Researcher: The target is an eCIS core domain-containing protein from Bacteroidota: MDVKDIRIKEKSLKARIAAWVLGVDNVAFTLGKTIYLHNASKLEFLCDERWVKHELEHVEQFRRHGFLPFVFKYFIETLRKGYYNNKYEVEARQAERR

The starting antibody Fv is: VH: QVQLVQSGAEVKKPGASVKVSCKASGYSYNAFTINWVRQATGQGLEWMGWIHLLLGETGYAQKFQGRVTMTRNTSISTAYMELSSLRSEDTAVYYCARLIYIDGSGYFDYWGQGTTVTVSS VL: QSVLTQPPSVSAAPGQKVTISCSGSSSNIGSYGVSWYQQLPGTAPKLLIYDNNKRASGIPDRFSGSKSGTSATLGITGLQTGDEADYYCGTLDYKDEFRFVFGGGTKLTVL

Predicted complex (target, then binder):
Amino acid sequence: MDVKDIRIKEKSLKARIAAWVLGVDNVAFTLGKTIYLHNASKLEFLCDERWVKHELEHVEQFRRHGFLPFVFKYFIETLRKGYYNNKYEVEARQAERR
Amino acid sequence: QVQLVQSGAEVKKPGASVKVSCKASGYSYNAFTINWVRQATGQGLEWMGWIHLLLGETGYAQKFQGRVTMTRNTSISTAYMELSSLRSEDTAVYYCARLIYIDGSGYFDYWGQGTTVTVSS
Amino acid sequence: QSVLTQPPSVSAAPGQKVTISCSGSSSNIGSYGVSWYQQLPGTAPKLLIYDNNKRASGIPDRFSGSKSGTSATLGITGLQTGDEADYYCGTLDYKDEFRFVFGGGTKLTVL
């Protein structure tokens, strides 16, 4: 994985909306090569090895599937299985352990 | 187990720059931050900032903004800290350390051996 | 003028008990877990205690930690001459900028 183009943005509206939808206080939300944070600093996120691995798997999913195709696949999977059982979220949780 | 091994001692003149290296070994996936902490003779520990070894993101303490640059080489698992416009008060031992953050607790579990930087005219 | 306040020195005889305090504020000790570091003369700091009261691997149980409100305490019992060192508390702090902060350090002398 080429990590030099990955960007991390704090206090993101996108991540705030995702936190509201999921009913959680802290969230990271990945689109393409950008990881958006709500209610977490870069240092807090980056020192949490499992959380970083989770979001890096989403970056890789965007690369493998293509940006727009992955957005569509993720959305459909969430409608069918819900957030937690979404296969792309399952893959990301598996990456935390690798 | 992670080991952090730093480059050797440096002697510099005022106005010069110094670049200290910190090689992480014993870990196959370098998704963690290396933090830099310095200590002048007879003084306490002073946190300078951090770099994520894999992603290259950085954060610098306000005191060092504009004088410190942290970089890394992912392929050899090595972080670098460069301090420019050196002054005699920059004379210190410079440590790298790994910061762990779990459930609201951040702490340094592994420390490098330290690199003595002496700035003298 | 450390963000975290420690006494500059403490002393006690071999076999005795000593405590080292660390006083902070709501933005640091009041919000985040506290860690303690031992620095033997001429060496790098070493982690003793993390997350307020958990001992690092290989640290004997005569070292203990606690936290109450915005203050933390390192306890050392059964003092040995090899415990003579500088001791630092440390934690995260969200005031102004997110950073890591250390206490000013406490020199322990075993007499």

Modeller: Every structure and binding outcome here comes from prediction, not measurement.

Researcher: I number each chain sequentially, with H: and L: for the antibody's heavy and light chains and no prefix for the target. If we swap in L:L92F, does the binder hold on any differently?

Modeller: Yes, it is predicted to hold on better. The leucine at this CDR-L3 position makes no consistent contact with the target, whereas phenylalanine reaches L43 on a target helix. The larger hydrophobic side chain probably fills a gap and shields L43 from water. This variant becomes the template, the best design so far and the one we build on.

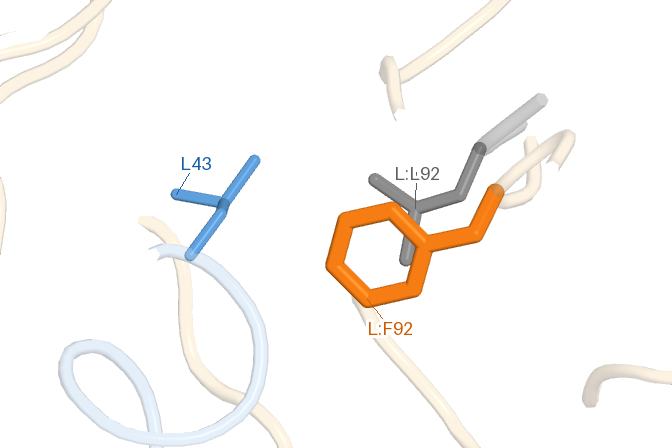
L:L92F beside target L43, with the old side chain in gray, the new one in orange and the target in blue. In every panel, a dashed line is a polar contact in that particular model; the description keeps to bonds found in a majority of the models.

Researcher: How does the H:Y101W variant bind compared with the template?

Modeller: It is predicted to bind more weakly. H:Y101, in CDR-H3, lies against target E44 and C47, hydrogen bonds to E44, and forms a backbone-to-backbone hydrogen bond with C47. The tryptophan variant cannot be placed reliably, so its contacts are unknown. A bulkier ring without the hydroxyl may fit this spot poorly. We keep tyrosine.

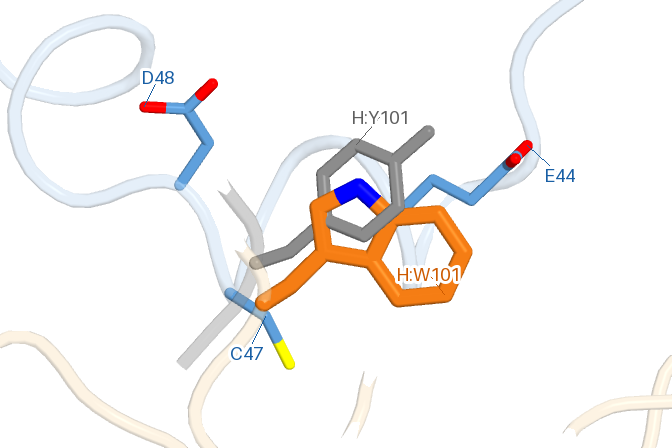
H:Y101W with target E44, C47 and D48.

Researcher: Does H:T33R leave affinity intact?

Modeller: No, predicted affinity drops sharply. The small threonine in CDR-H1 sits against L46 and C47 on the target helix. With arginine, no dependable bound arrangement emerges. My inference is that a long, charged side chain has neither room nor a suitable partner on this largely nonpolar patch, and the template is unchanged.

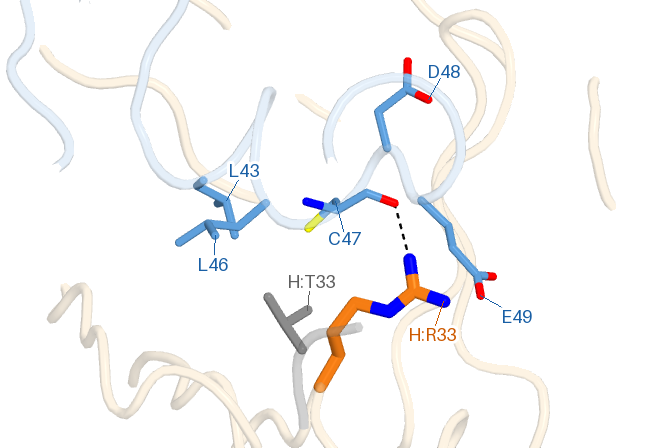
H:T33R with target L43, L46, C47, D48 and E49.

Researcher: Is H:L99W likely to gain or lose affinity?

Modeller: It is expected to lose a great deal. H:L99 in CDR-H3 makes hydrophobic contact with target L43 and C47, about one helical turn apart. With tryptophan, the position of the binder on the target becomes uncertain. The broad, rigid indole may simply be too large for the space that leucine occupies, so leucine stays.

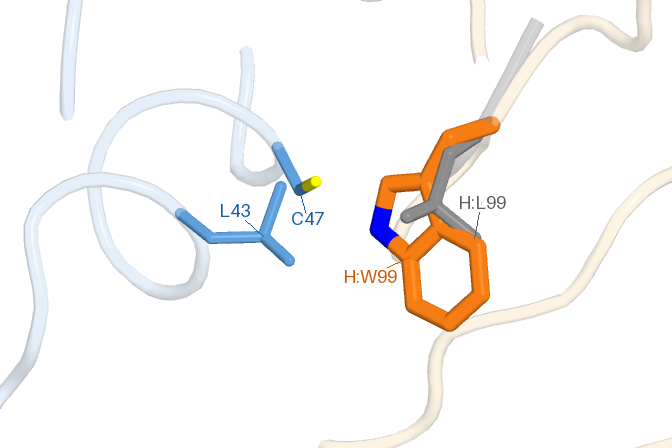
H:L99W with target L43 and C47.

Researcher: Would H:L99F help or hurt the interaction?

Modeller: It is predicted to hurt badly. Again, leucine's contacts with target L43 and C47 give way to a complex too uncertain to interpret. Phenylalanine is smaller than tryptophan and thoroughly nonpolar, so hydrophobicity alone seems insufficient. Together, the two variants suggest that this space suits a branched aliphatic side chain better than a flat ring. We retain H:L99.

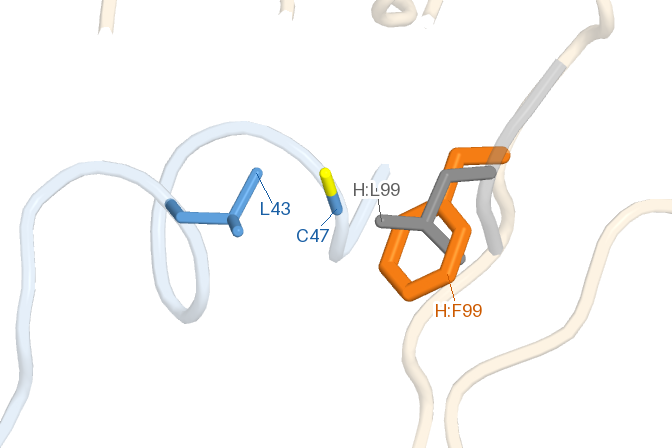
H:L99F with target L43 and C47.

Researcher: Does the antibody bind better with H:L55H?

Modeller: No, modelled binding is worse. In the template, this CDR-H2 leucine touches V3 and I6, both target loop residues. Histidine contacts V3, K4 and I8, and hydrogen bonds to the backbone of I6.

Other contacts shift as well. H:T33 trades L46 for L43, H:E57 leaves I8 and leans against K42, and H:Y29 loses K53. A polar ring in this hydrophobic spot may disturb the surrounding fit by more than its hydrogen bond repays. The template keeps leucine.

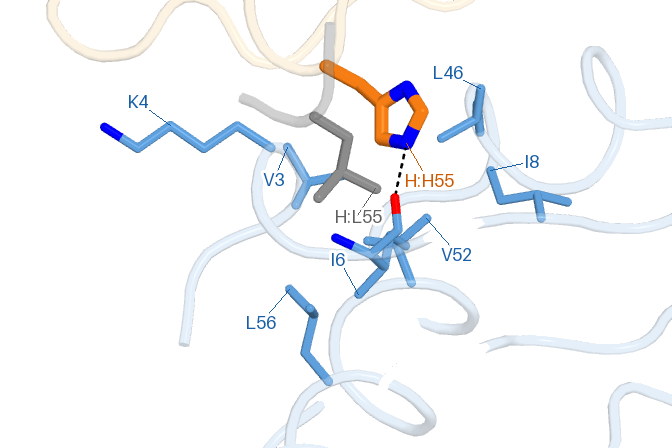
H:L55H with nearby target residues, including V3, K4, I6 and I8.

Researcher: If we swap in L:A56P, does the hold on the target change?

Modeller: Not really; it is predicted to be about the same. Neither alanine nor proline at this CDR-L2 position makes a lasting contact with the target. Proline restricts the backbone, but that appears to matter little here. With no advantage, the substitution is not carried forward.

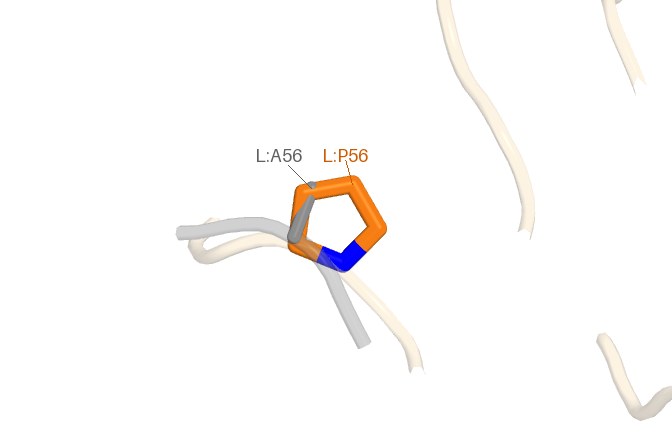
L:A56P, with no target residue close enough to be drawn.

Researcher: Describe how H:E57L binds relative to the template.

Modeller: Its computed binding is weaker. The glutamate in CDR-H2 does two jobs: it rests against target I8 and L46, and its carboxylate forms a salt bridge with K42. Leucine preserves the contacts with I8 and L46 but cannot pair with the lysine. Losing that interaction with nothing in return probably explains the decline, and glutamate stays.

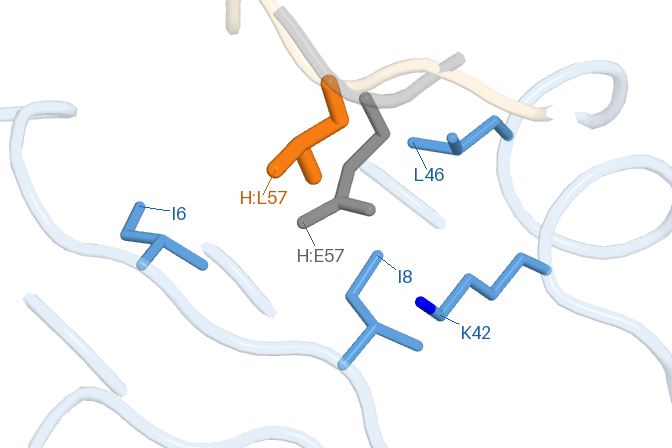
H:E57L with target I6, I8, K42 and L46.

Researcher: Does H:E57F leave affinity intact?

Modeller: Yes, predicted affinity is about unchanged. Phenylalanine also gives up the salt bridge with target K42, but it reaches I6 and R7 while keeping I8 and L46. The wider contact plausibly makes up for the lost charge pair, which would explain why it fares better than leucine. Since it only draws level, the template retains H:E57.

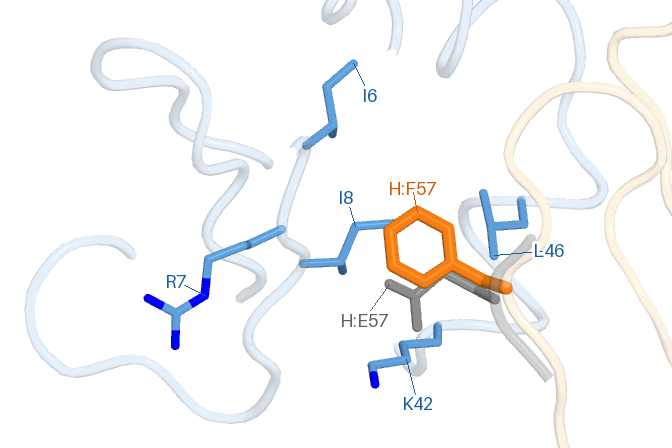
H:E57F with target I6, R7, I8, K42 and L46.

Researcher: Would you expect H:Y29E to gain or lose affinity?

Modeller: Neither; affinity is expected to hold. The CDR-H1 tyrosine lies against target K53. Glutamate turns that contact into a salt bridge, and elsewhere H:Y101 picks up D48. However, the new carboxylate also sits near the negatively charged target E49, so attraction and repulsion may roughly cancel. A new charge has to be judged against all its neighbours. We stay with tyrosine.

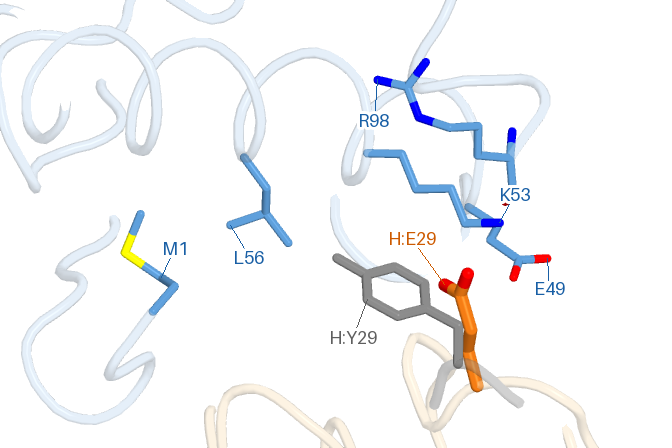
H:Y29E with target M1, E49, K53, L56 and R98.

Researcher: Would L:F98Y help or hurt?

Modeller: It helps, according to the prediction. Phenylalanine in CDR-L3 contacts target S41, L43 and E44. Tyrosine keeps S41 and E44 but lets go of L43. Meanwhile, L:Y32 gains a hydrogen bond to E44, and L:F92 now touches E44 too. The added hydroxyl shows no hydrogen bond of its own to the target, so the benefit may come from the way its neighbours settle around E44. This variant is the new template, carrying L:L92F+L:F98Y.

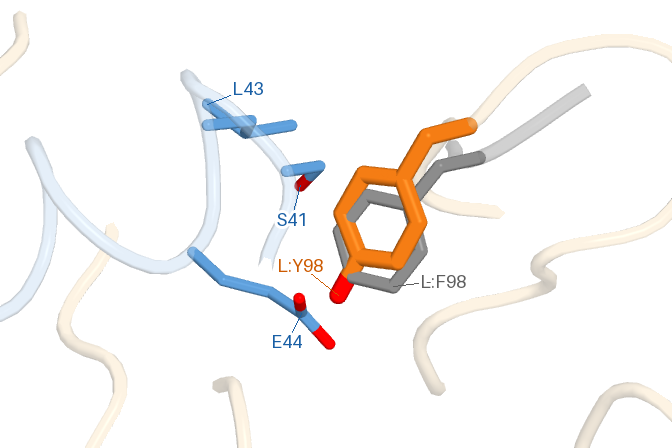
L:F98Y with target S41, L43 and E44.

Researcher: Is binding better with H:A31I?

Modeller: Yes, it is predicted to be better. Alanine in CDR-H1 only grazes target L46, E49 and K53. Isoleucine sits firmly against the helical residues E49, V52 and K53, although H:Y29 loses its contact with K53. Glutamate and lysine have nonpolar stems beneath their charged tips, and together with valine these probably offer a good surface for a larger aliphatic side chain. H:A31I joins the template.

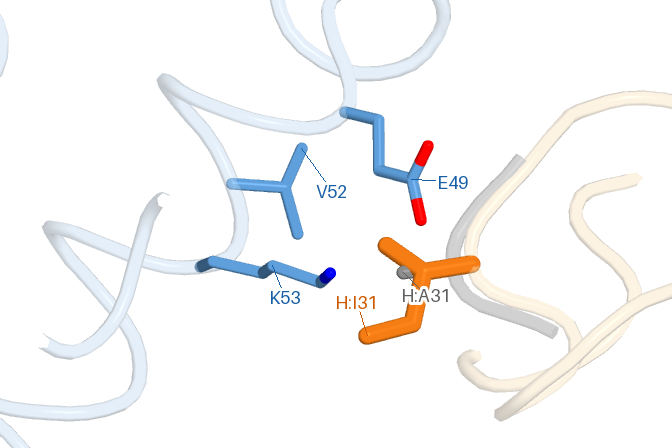
H:A31I with target E49, V52 and K53.

Researcher: If we swap in H:Y101P, does the binder hold on any differently?

Modeller: Yes, its predicted hold is far weaker. In the current template, the tyrosine contacts target E44 and C47 and still makes the backbone hydrogen bond with C47. The proline variant yields no trustworthy placement. Proline removes the aromatic ring, lacks a backbone amide hydrogen and constrains the loop, any of which could matter. Taken with the tryptophan result, this suggests that both side-chain shape and backbone geometry count here. Tyrosine remains.

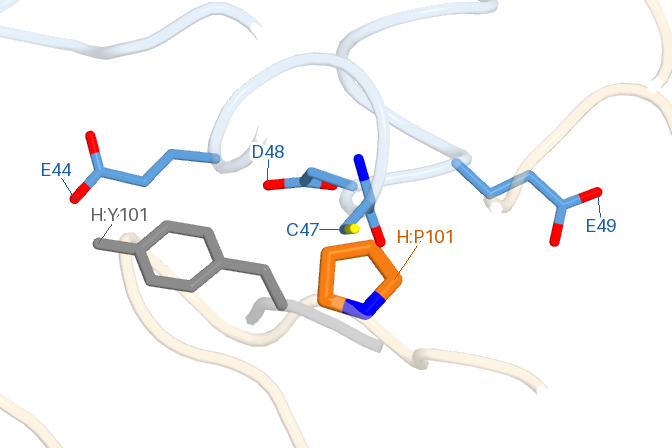
H:Y101P laid onto the template's pose, with target E44, C47, D48 and E49.

Researcher: How does L:Y98V bind compared with the template?

Modeller: It is predicted to bind more tightly. Valine touches target S41 and E44 just as tyrosine does, and on the other antibody chain H:Y29 gains a contact with target R98. The local contacts do not explain the improvement, though they show that an aromatic ring is unnecessary for reaching S41 and E44. Valine replaces tyrosine in the template.

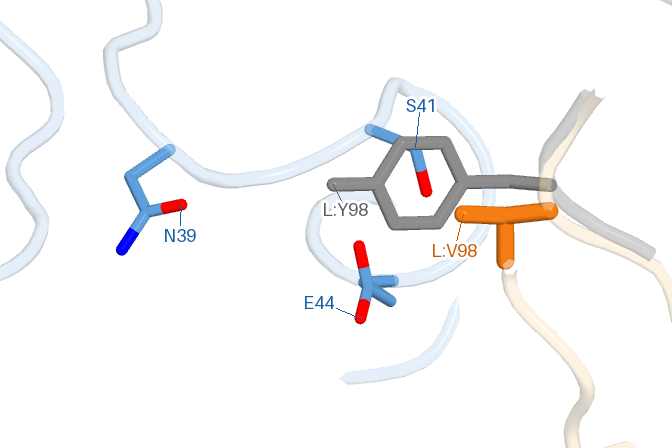
L:Y98V with target N39, S41 and E44.

Researcher: Does H:L55Y leave affinity intact?

Modeller: No, computed affinity falls steeply. In this template, the CDR-H2 leucine touches only target V3. Tyrosine reaches V3, I6, L46 and L56, and H:Y101 regains a hydrogen bond to E44. Against that, H:Y29 loses R98 and H:E57 loses I8.

Histidine at this position also separates H:E57 from I8, so a ring here may crowd its neighbours. The contacts do not account for the size of the drop, and touching more of the target evidently need not mean fitting it better. We keep leucine.

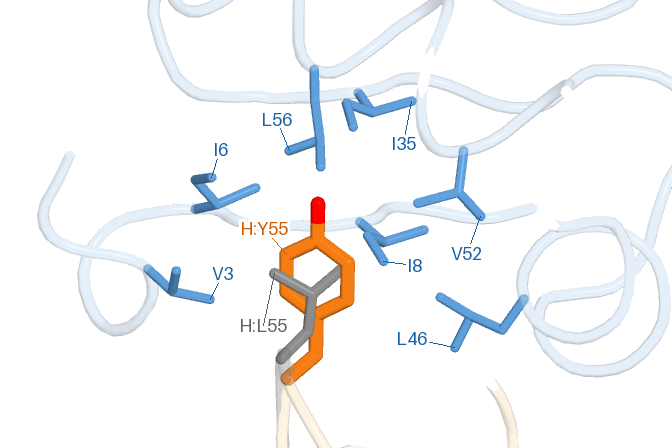
H:L55Y with nearby target residues, including V3, I6, I8, L46 and L56.

Researcher: Which design ranks highest overall?

Modeller: The variant carrying H:A31I+L:L92F+L:F98V relative to the start. It is predicted to bind far better than the starting antibody, with moderate confidence in the modelled interface.

Its sequence is: VH: QVQLVQSGAEVKKPGASVKVSCKASGYSYNIFTINWVRQATGQGLEWMGWIHLLLGETGYAQKFQGRVTMTRNTSISTAYMELSSLRSEDTAVYYCARLIYIDGSGYFDYWGQGTTVTVSS VL: QSVLTQPPSVSAAPGQKVTISCSGSSSNIGSYGVSWYQQLPGTAPKLLIYDNNKRASGIPDRFSGSKSGTSATLGITGLQTGDEADYYCGTFDYKDEVRFVFGGGTKLTVL

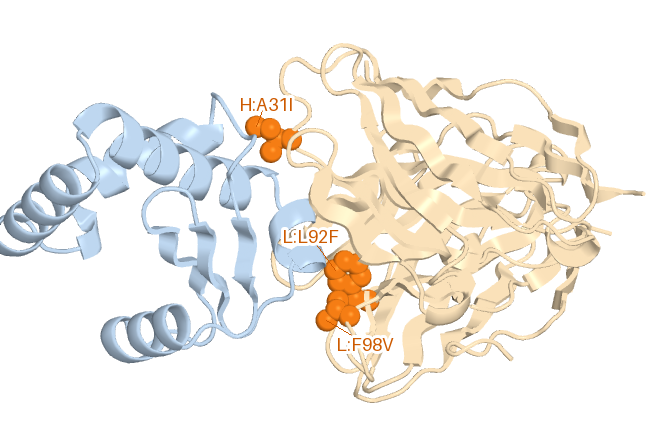
The whole final complex, with the target in pale blue, the binder in pale orange and the side chains that differ from the start as orange spheres.

Researcher: What does this target want from a binder?

Modeller: The predictions favor closely fitted, mostly hydrophobic cover over the target helix bearing L43, L46 and C47. That comes from a small side chain at H:T33, a branched aliphatic one at H:L99, and the rings of H:W47, H:W50, H:H52 and L:F92, though the first three rings are never varied here. H:Y101 adds contact with E44 and a backbone hydrogen bond to C47.

Around that centre, they favor isoleucine at H:31 against target E49, V52 and K53, and leucine at H:55 beside V3. Valine is preferred to either aromatic residue at L:98, next to S41 and E44, with L:Y32 supplying a hydrogen bond to E44. H:57 is served about equally by glutamate, which pairs with K42, and phenylalanine, which spreads over more of the target.

They argue against arginine at H:33, aromatic rings at H:99 or H:55, tryptophan or proline at H:101, and giving up the K42 salt bridge without compensation. Added bulk is favored where the original side chain falls short of the target, as at H:31 and L:92, and tends to be costly where the residue already fits.